Fitting an antibody to a charged surface of loops

How does an antibody grip a surface made mostly of loops, where acidic side chains lie among hydrophobic ones and exposed backbone? Each polar group it buries gives up water and needs a partner in return. The target posing this problem is a phosphomevalonate dehydratase small subunit-like domain-containing protein. All structures and binding outcomes here are computed predictions, and none comes from an experiment.

Target sequence: MKQYKCHKISEGCAEAEAIVSGDHIMFYLMEPETGRVIESAHDLEGKSIAKKILIFPGGKGSSVVQADGLFQLNMHGNMPAAMIIQFPETVLVSSAIIMEIPMVDKVDPAFYQDVKDGDLVKVDATNGVVEIL

Starting antibody Fv: VH: QVQLVQSGAEVKKPGASVKVSCKASGYDDTYNITHWVRQAPGQGLEWMGYIYVLKGRIKYNEKFKGKATMTSDTSASTAYMELSSLRSDDTAVYYCAREYEGGKLGLYWGQGTTVTVSS VL: DIVMTQSPSTLSASVGDRVTITCKASQSISKYFAWYQQKPGKAPKLLISDASTLESGVPSRFSGSGSGTEFTLTISSLQPDDFATYFCQQAVYKPFTFGQGTKLEIK

Backbone model:
Amino acid sequence: MKQYKCHKISEGCAEAEAIVSGDHIMFYLMEPETGRVIESAHDLEGKSIAKKILIFPGGKGSSVVQADGLFQLNMHGNMPAAMIIQFPETVLVSSAIIMEIPMVDKVDPAFYQDVKDGDLVKVDATNGVVEIL
Amino acid sequence: QVQLVQSGAEVKKPGASVKVSCKASGYDDTYNITHWVRQAPGQGLEWMGYIYVLKGRIKYNEKFKGKATMTSDTSASTAYMELSSLRSDDTAVYYCAREYEGGKLGLYWGQGTTVTVSS
Amino acid sequence: DIVMTQSPSTLSASVGDRVTITCKASQSISKYFAWYQQKPGKAPKLLISDASTLESGVPSRFSGSGSGTEFTLTISSLQPDDFATYFCQQAVYKPFTFGQGTKLEIK
């Protein structure tokens, strides 16, 4: 078990399997009923982010596209359990807060060296801590 | 408005190969996923695969694995598709197409390249 | 693979008629669906994205509806320029799949 400091964006705590992406995510290009990424050639294409700790660079697309995408996932119960973001932006941050999805950024760089796709990760955004279990 | 311009019609004999090109003209500095779709005479449309030039990612429809090879030249803003071991049932129009930016669903298409395979 | 089934395969109609073309998906594809028009010797042209969003420059007599497994293209008053073949497409799962086409012919 290793702990890493981070910065709280949206409070809360979640523990789940990590899913790691090197690609920015357009939340509109997701199947809301499953949380599956449908964007062609995305490194998560065909995989679901639902109820996982999503580790990714950030969102992309217009404000409307990002907000609608995350909202549709939320309505179907298929949003990520928490988000660990490298490049936060106003629309995605506001959406996470409104939808009460835990979100952190500025995680200790060692975390990105240590974490692997599929690891059990705990995000305690309220206390600014991420753990690989 | 970006236009996709494909190479000209080809007539080939069975067993030969053909390489079709698809060049983006106008502004093309962002999205680099090129799809390939074929349409046999009097038939519907069949998706063959895509190539994402910037990341080097390729996905083939299983039906065309081994028949089609997709490549690209980033410096020329050009995608290529090579068909090998041509047979008469490879006679078709071959289209390149791209997805729109911003999440709009659908494709915009090149003018098509007619490949005719006959003995 | 997701099968897209269009009906009818051929439709004969007159200028001024209202026509409807239906496309059924073998499983739910939500709104990740498009309609294309294709004239002889030409590439397909996108008419409607996201099941119901009309593309810029497409006449308002065209409309699309549906979600899930059943989708409809309607032309409210046919014009001479509308006689063409129409294809539907799902854009959720790879391979992308298209309907077999509906040829709209002048009567």

Binder residues carry H: or L: for the heavy or light chain, and target residues have no prefix. Numbering runs sequentially along each chain and follows no antibody scheme.

At the start, H:Tyr50 and L:Lys94 meet Ser40 and Glu45, while H:Lys55 and H:Arg57 form salt bridges with Asp23. The light chain also covers residues from Tyr28 to Ile38. Each step mutates the best design so far, called the parent, and is compared with it.

Step 1. H:G102E + L:Y32W + L:F96W: keep or toss, binding-wise?

Result: Either. Predicted binding is about the same, and the parent stays. L:Trp32 adds contact with Tyr28 but lacks the tyrosine's hydrogen bond to the Met30 backbone, possibly an even trade. H:Glu102 and L:Trp96 only graze the target, as their predecessors do, and H:Leu105 gains contact with Leu29.

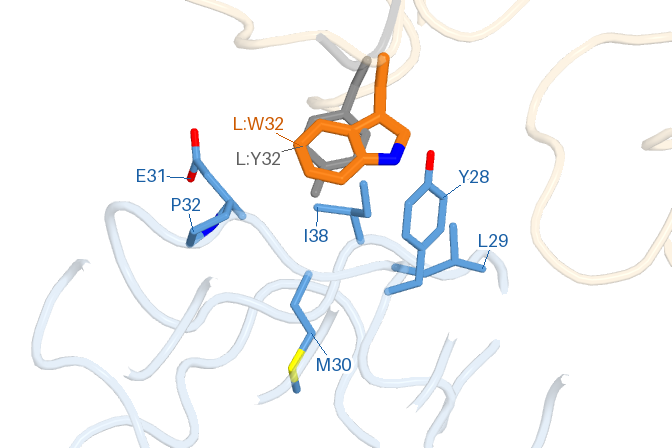
L:Y32W with the old side chain gray, the new one orange, and target residues including Tyr28, Met30 and Ile38 blue. The close-ups each come from a single predicted structure, whose polar contacts are dashed; a bond that most other predictions lack is treated as absent in the text.

Step 2. Does H:Y52Q + H:G102E + L:Y32W make this antibody a weaker binder?

Result: Yes, far weaker in the prediction, so the parent stays. The pose shifts, and L:Trp32 lies against Tyr28 and Ile38 without the tyrosine's contacts to Met30 and Pro32. H:Gln52 still meets Ala41, while H:Glu102 finds no steady partner. No single mutation can be blamed.

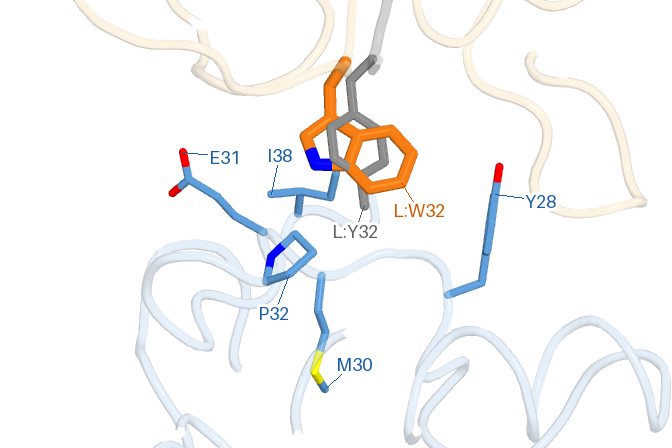
L:Y32W beside Tyr28, Met30, Pro32 and Ile38.

Step 3. Before H:T34I + H:L54E + L:V92N goes on the order sheet, does it hurt binding?

Result: No, it is predicted to help, and this becomes the parent. L:Asn92 gives up valine's contact with Ile38, retains the backbone hydrogen bond to Arg36, and adds side-chain bonds to Glu31 and Arg36. An amide both donates and accepts hydrogen bonds, which plausibly suits this acid and base pair. Elsewhere, H:Leu105 gains Leu29, while losses include the L:Tyr93 bond to Glu31. Neither heavy-chain mutation makes steady target contact, though either could act indirectly.

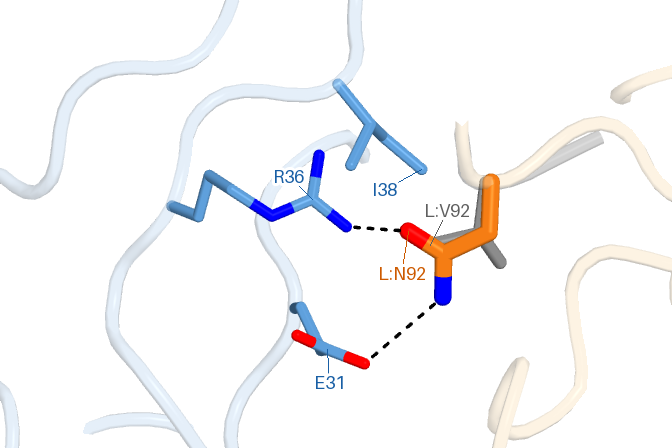
L:V92N beside Glu31, Arg36 and Ile38.

Step 4. H:Y52Q + H:G103S + L:Y32W: keep or toss?

Result: Keep; predicted binding improves, and all three mutations join the parent. L:Trp32 spreads across Tyr28, Leu29, Met30 and Ile38, this time preserving the hydrogen bond to the Met30 backbone. Its indole offers a broad face and an NH donor, which seems to suit this patch. H:Ser103 reaches Val65, and H:Gln52 stays against Ala41. Two of these mutations also appear in step 2, so their company evidently matters.

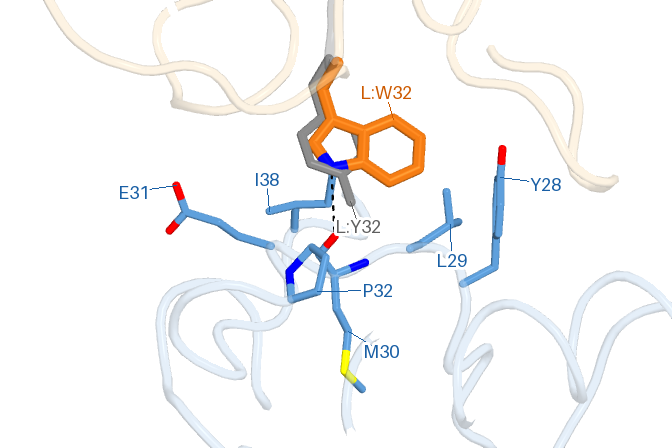
L:Y32W beside Tyr28, Leu29, Met30 and Ile38.

Step 5. Does L:S28T + L:Y93K + L:K94R weaken binding?

Result: Yes, modelled binding is far weaker, and the parent stands. L:Arg94 preserves the salt bridge with Glu45 but loses lysine's hydrogen bonds to Ser40 and the Ile38 backbone, suggesting that geometry matters alongside charge. L:Lys93 hardly reaches Arg36, where tyrosine rests, perhaps because like charges repel. L:Thr28 has no steady contact, and L:Asn92 loses its side-chain bonds.

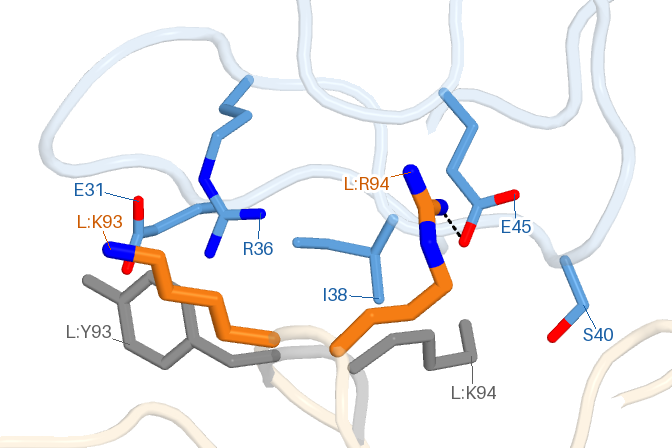
L:K94R and L:Y93K beside Arg36, Ile38, Ser40 and Glu45.

Step 6. Before ordering H:Y50W + H:R57Y + H:S103M, should we expect it to hurt binding?

Result: Yes, predicted binding suffers badly, and the parent stays. The variant cannot be placed reliably, so only the old contacts offer clues. H:Tyr50 hydrogen-bonds to Glu45 and the Ala41 backbone, and H:Arg57 pairs with Asp23. Removing that hydroxyl and that charge may undo this polar network.

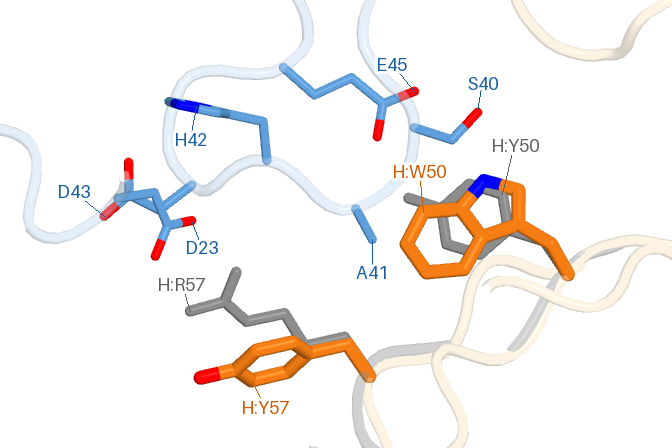
H:Y50W and H:R57Y laid onto the parent's pose, beside Asp23, Ala41 and Glu45.

Step 7. H:G102A + L:S30D + L:N92D: keep or toss?

Result: Toss; computed binding worsens greatly. No dependable pose emerges. In the parent, L:Ser30 hydrogen-bonds to Glu33 and L:Asn92 to Glu31. Aspartates would set negative charges against those glutamates, so repulsion is a likely cause.

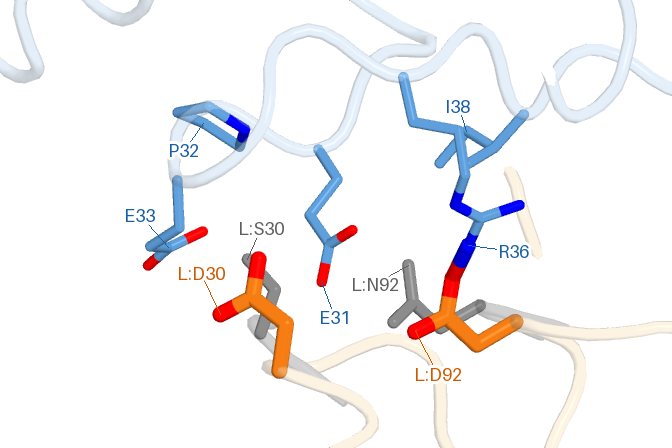
L:N92D and L:S30D beside Glu31, Glu33 and Arg36.

Step 8. Does H:Y50S + L:S30G + L:K31N make a weaker binder?

Result: Yes, a far weaker one by prediction, and it is dropped. Its placement is uncertain, but all three mutations shorten side chains with partners in the parent: H:Tyr50 at Ser40, Ala41 and Glu45, L:Ser30 at Glu33, and L:Lys31 at Tyr28. The replacements may simply fall short.

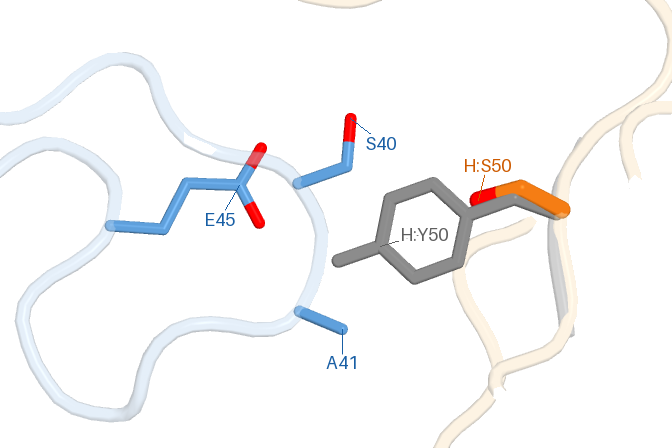
H:Y50S laid onto the parent's pose, beside Ser40, Ala41 and Glu45.

Step 9. Before H:G102E + L:S52T + L:N92Y is ordered, does it hurt binding?

Result: Yes, modelled binding suffers severely, so the parent remains. L:Tyr92 bonds to Glu31 and touches Ile38 but lacks asparagine's side-chain bond to Arg36. Hydrogen bonds from L:Trp32 to Met30 and from L:Asp50 to Tyr28 also vanish, hinting at a less snug light chain. The other two mutated residues make little or no contact.

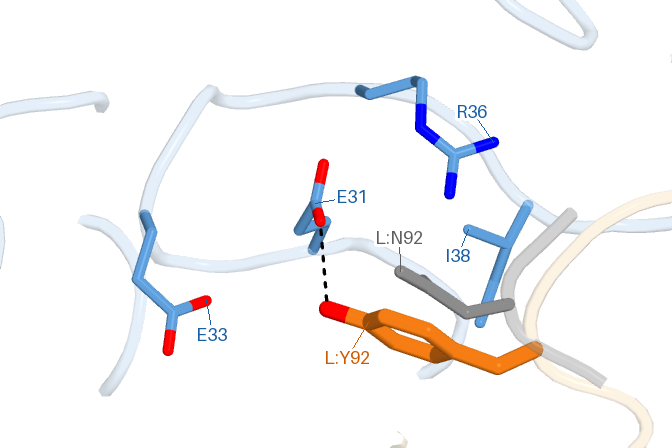
L:N92Y beside Glu31, Arg36 and Ile38.

Step 10. H:G102I + L:S28H + L:N92S: keep or toss?

Result: Toss; predicted binding is much worse. H:Ile102 settles against Met26 and L:His28 hydrogen-bonds to Glu33, but L:Ser92 holds only Arg36 and lets go of Glu31. Bridging that pair may matter more than the added contacts.

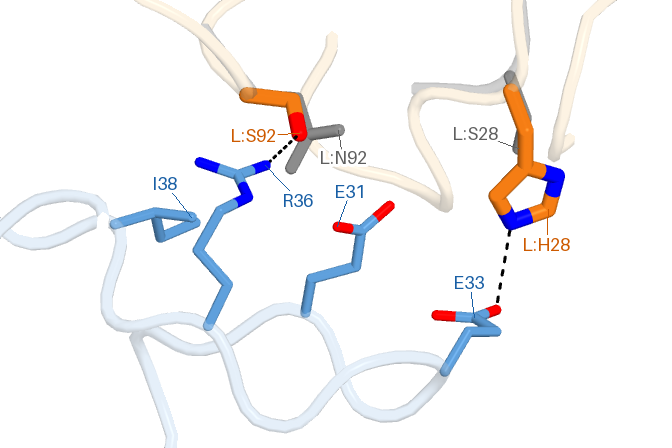
L:N92S and L:S28H beside Glu31, Glu33 and Arg36.

Step 11. Does H:Y50L + H:S103Y + L:Y93D weaken the binder?

Result: Yes, computed binding is far weaker, and the parent is retained. H:Tyr103 adds contact with Tyr28, and L:Asp93 forms a salt bridge with Arg36, although L:Asn92 loses its side-chain bond there. H:Leu50 merely brushes Ser40 and Ala41, with none of tyrosine's hydrogen bonds. These losses probably outweigh the gains.

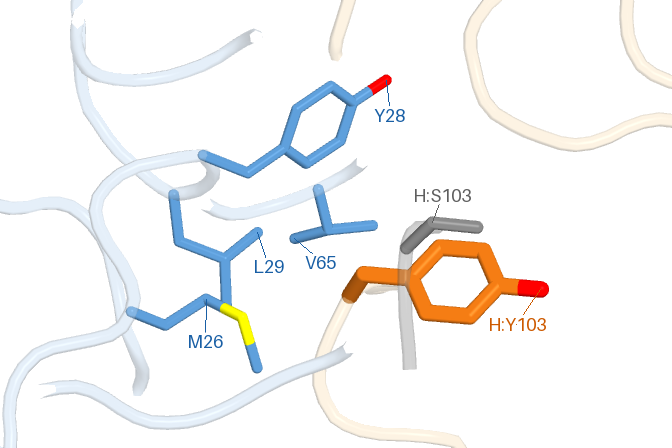
H:S103Y beside Met26, Tyr28, Leu29 and Val65.

Step 12. Before we order L:W32F + L:N92Y + L:Y93K, does it hurt binding?

Result: Yes, predicted binding suffers greatly, and the parent stays. L:Phe32, smaller and without a side-chain donor, touches Glu31 and Ile38 but leaves Tyr28, Leu29 and Met30. L:Tyr92 again lacks the side-chain bond to Arg36, which L:Lys93 scarcely reaches. Each could contribute.

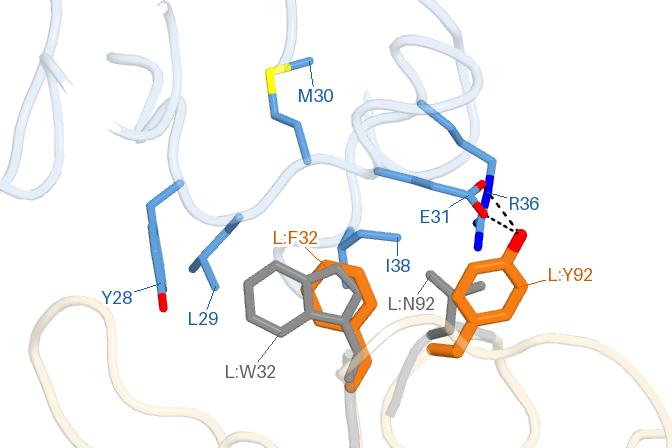
L:W32F and L:N92Y beside Tyr28, Met30, Glu31, Arg36 and Ile38.

Step 13. H:I33V + H:G102E + L:S52T: keep or toss?

Result: Toss; modelled binding worsens. H:Glu102 gains hydrogen bonds to Ser62 and contact with Val65, H:Val33 still meets Ser40, and L:Thr52 has no steady partner. However, H:Ser103 leaves Val65, and the bonds from L:Trp32 to Met30 and from L:Lys94 to Ser40 disappear. The new foothold may come at their expense.

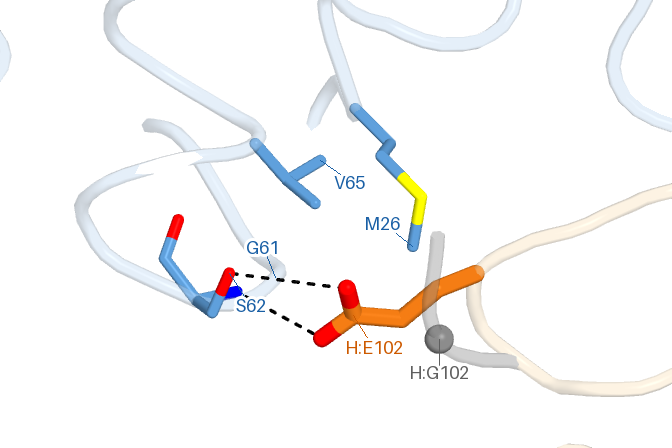
H:G102E beside Met26, Gly61, Ser62 and Val65.

Step 14. Does H:N32D + H:K104P + L:N92F make binding weaker?

Result: Yes, far weaker as predicted, so the parent stands. There is no trustworthy pose to inspect. Phenylalanine cannot reproduce the side-chain bonds of L:Asn92 to Glu31 and Arg36. Neither heavy-chain position has steady target contact in the parent, though proline could reshape its loop.

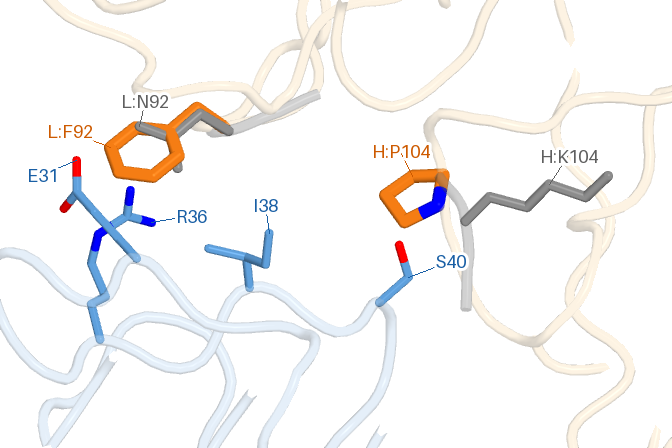
L:N92F and H:K104P laid onto the parent's pose, beside Glu31, Arg36, Ile38 and Ser40.

The best design comes from step 4 and carries H:T34I + H:Y52Q + H:L54E + H:G103S + L:Y32W + L:V92N. It is predicted to bind better than the start, with a confidently modelled interface.

Final design: VH: QVQLVQSGAEVKKPGASVKVSCKASGYDDTYNIIHWVRQAPGQGLEWMGYIQVEKGRIKYNEKFKGKATMTSDTSASTAYMELSSLRSDDTAVYYCAREYEGSKLGLYWGQGTTVTVSS VL: DIVMTQSPSTLSASVGDRVTITCKASQSISKWFAWYQQKPGKAPKLLISDASTLESGVPSRFSGSGSGTEFTLTISSLQPDDFATYFCQQANYKPFTFGQGTKLEIK

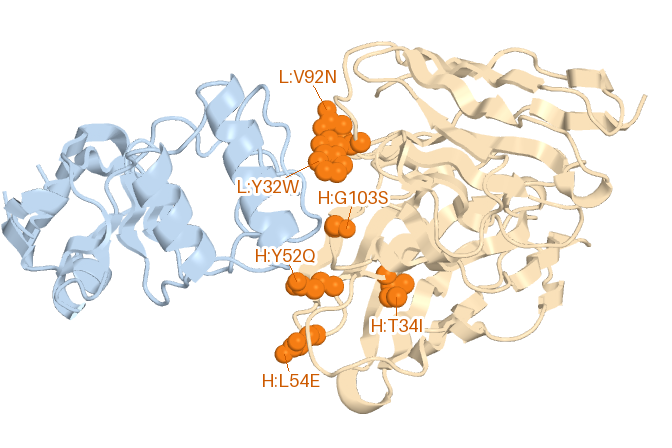
The final complex, with the target pale blue, the binder pale orange, and side chains that differ from the start as orange spheres.

For this target, the predictions favor hydrogen-bond donors and positive charges facing the acidic loops. That means tyrosine at H:50 and lysine at L:94 around Ser40 and Glu45, with H:Lys55 and H:Arg57 at Asp23. They favor asparagine at L:92 to bridge Glu31 and Arg36, with L:Tyr93 alongside. Tryptophan at L:32 fares best when it covers the hydrophobic patch and also bonds to the Met30 backbone. Support comes from L:Ser30 at Glu33, L:Lys31 and L:Asp50 at Tyr28, and H:Ser103 at Val65.

Because the mutations come in groups, these preferences are inferences. The predictions argue against replacing H:Tyr50 or L:Asn92, placing acids opposite Glu31 and Glu33, or setting lysine against Arg36. No design that enlarges H:Gly102 improves on its parent, and preserving the central hydrogen bonds appears to count for more than adding contacts at the rim.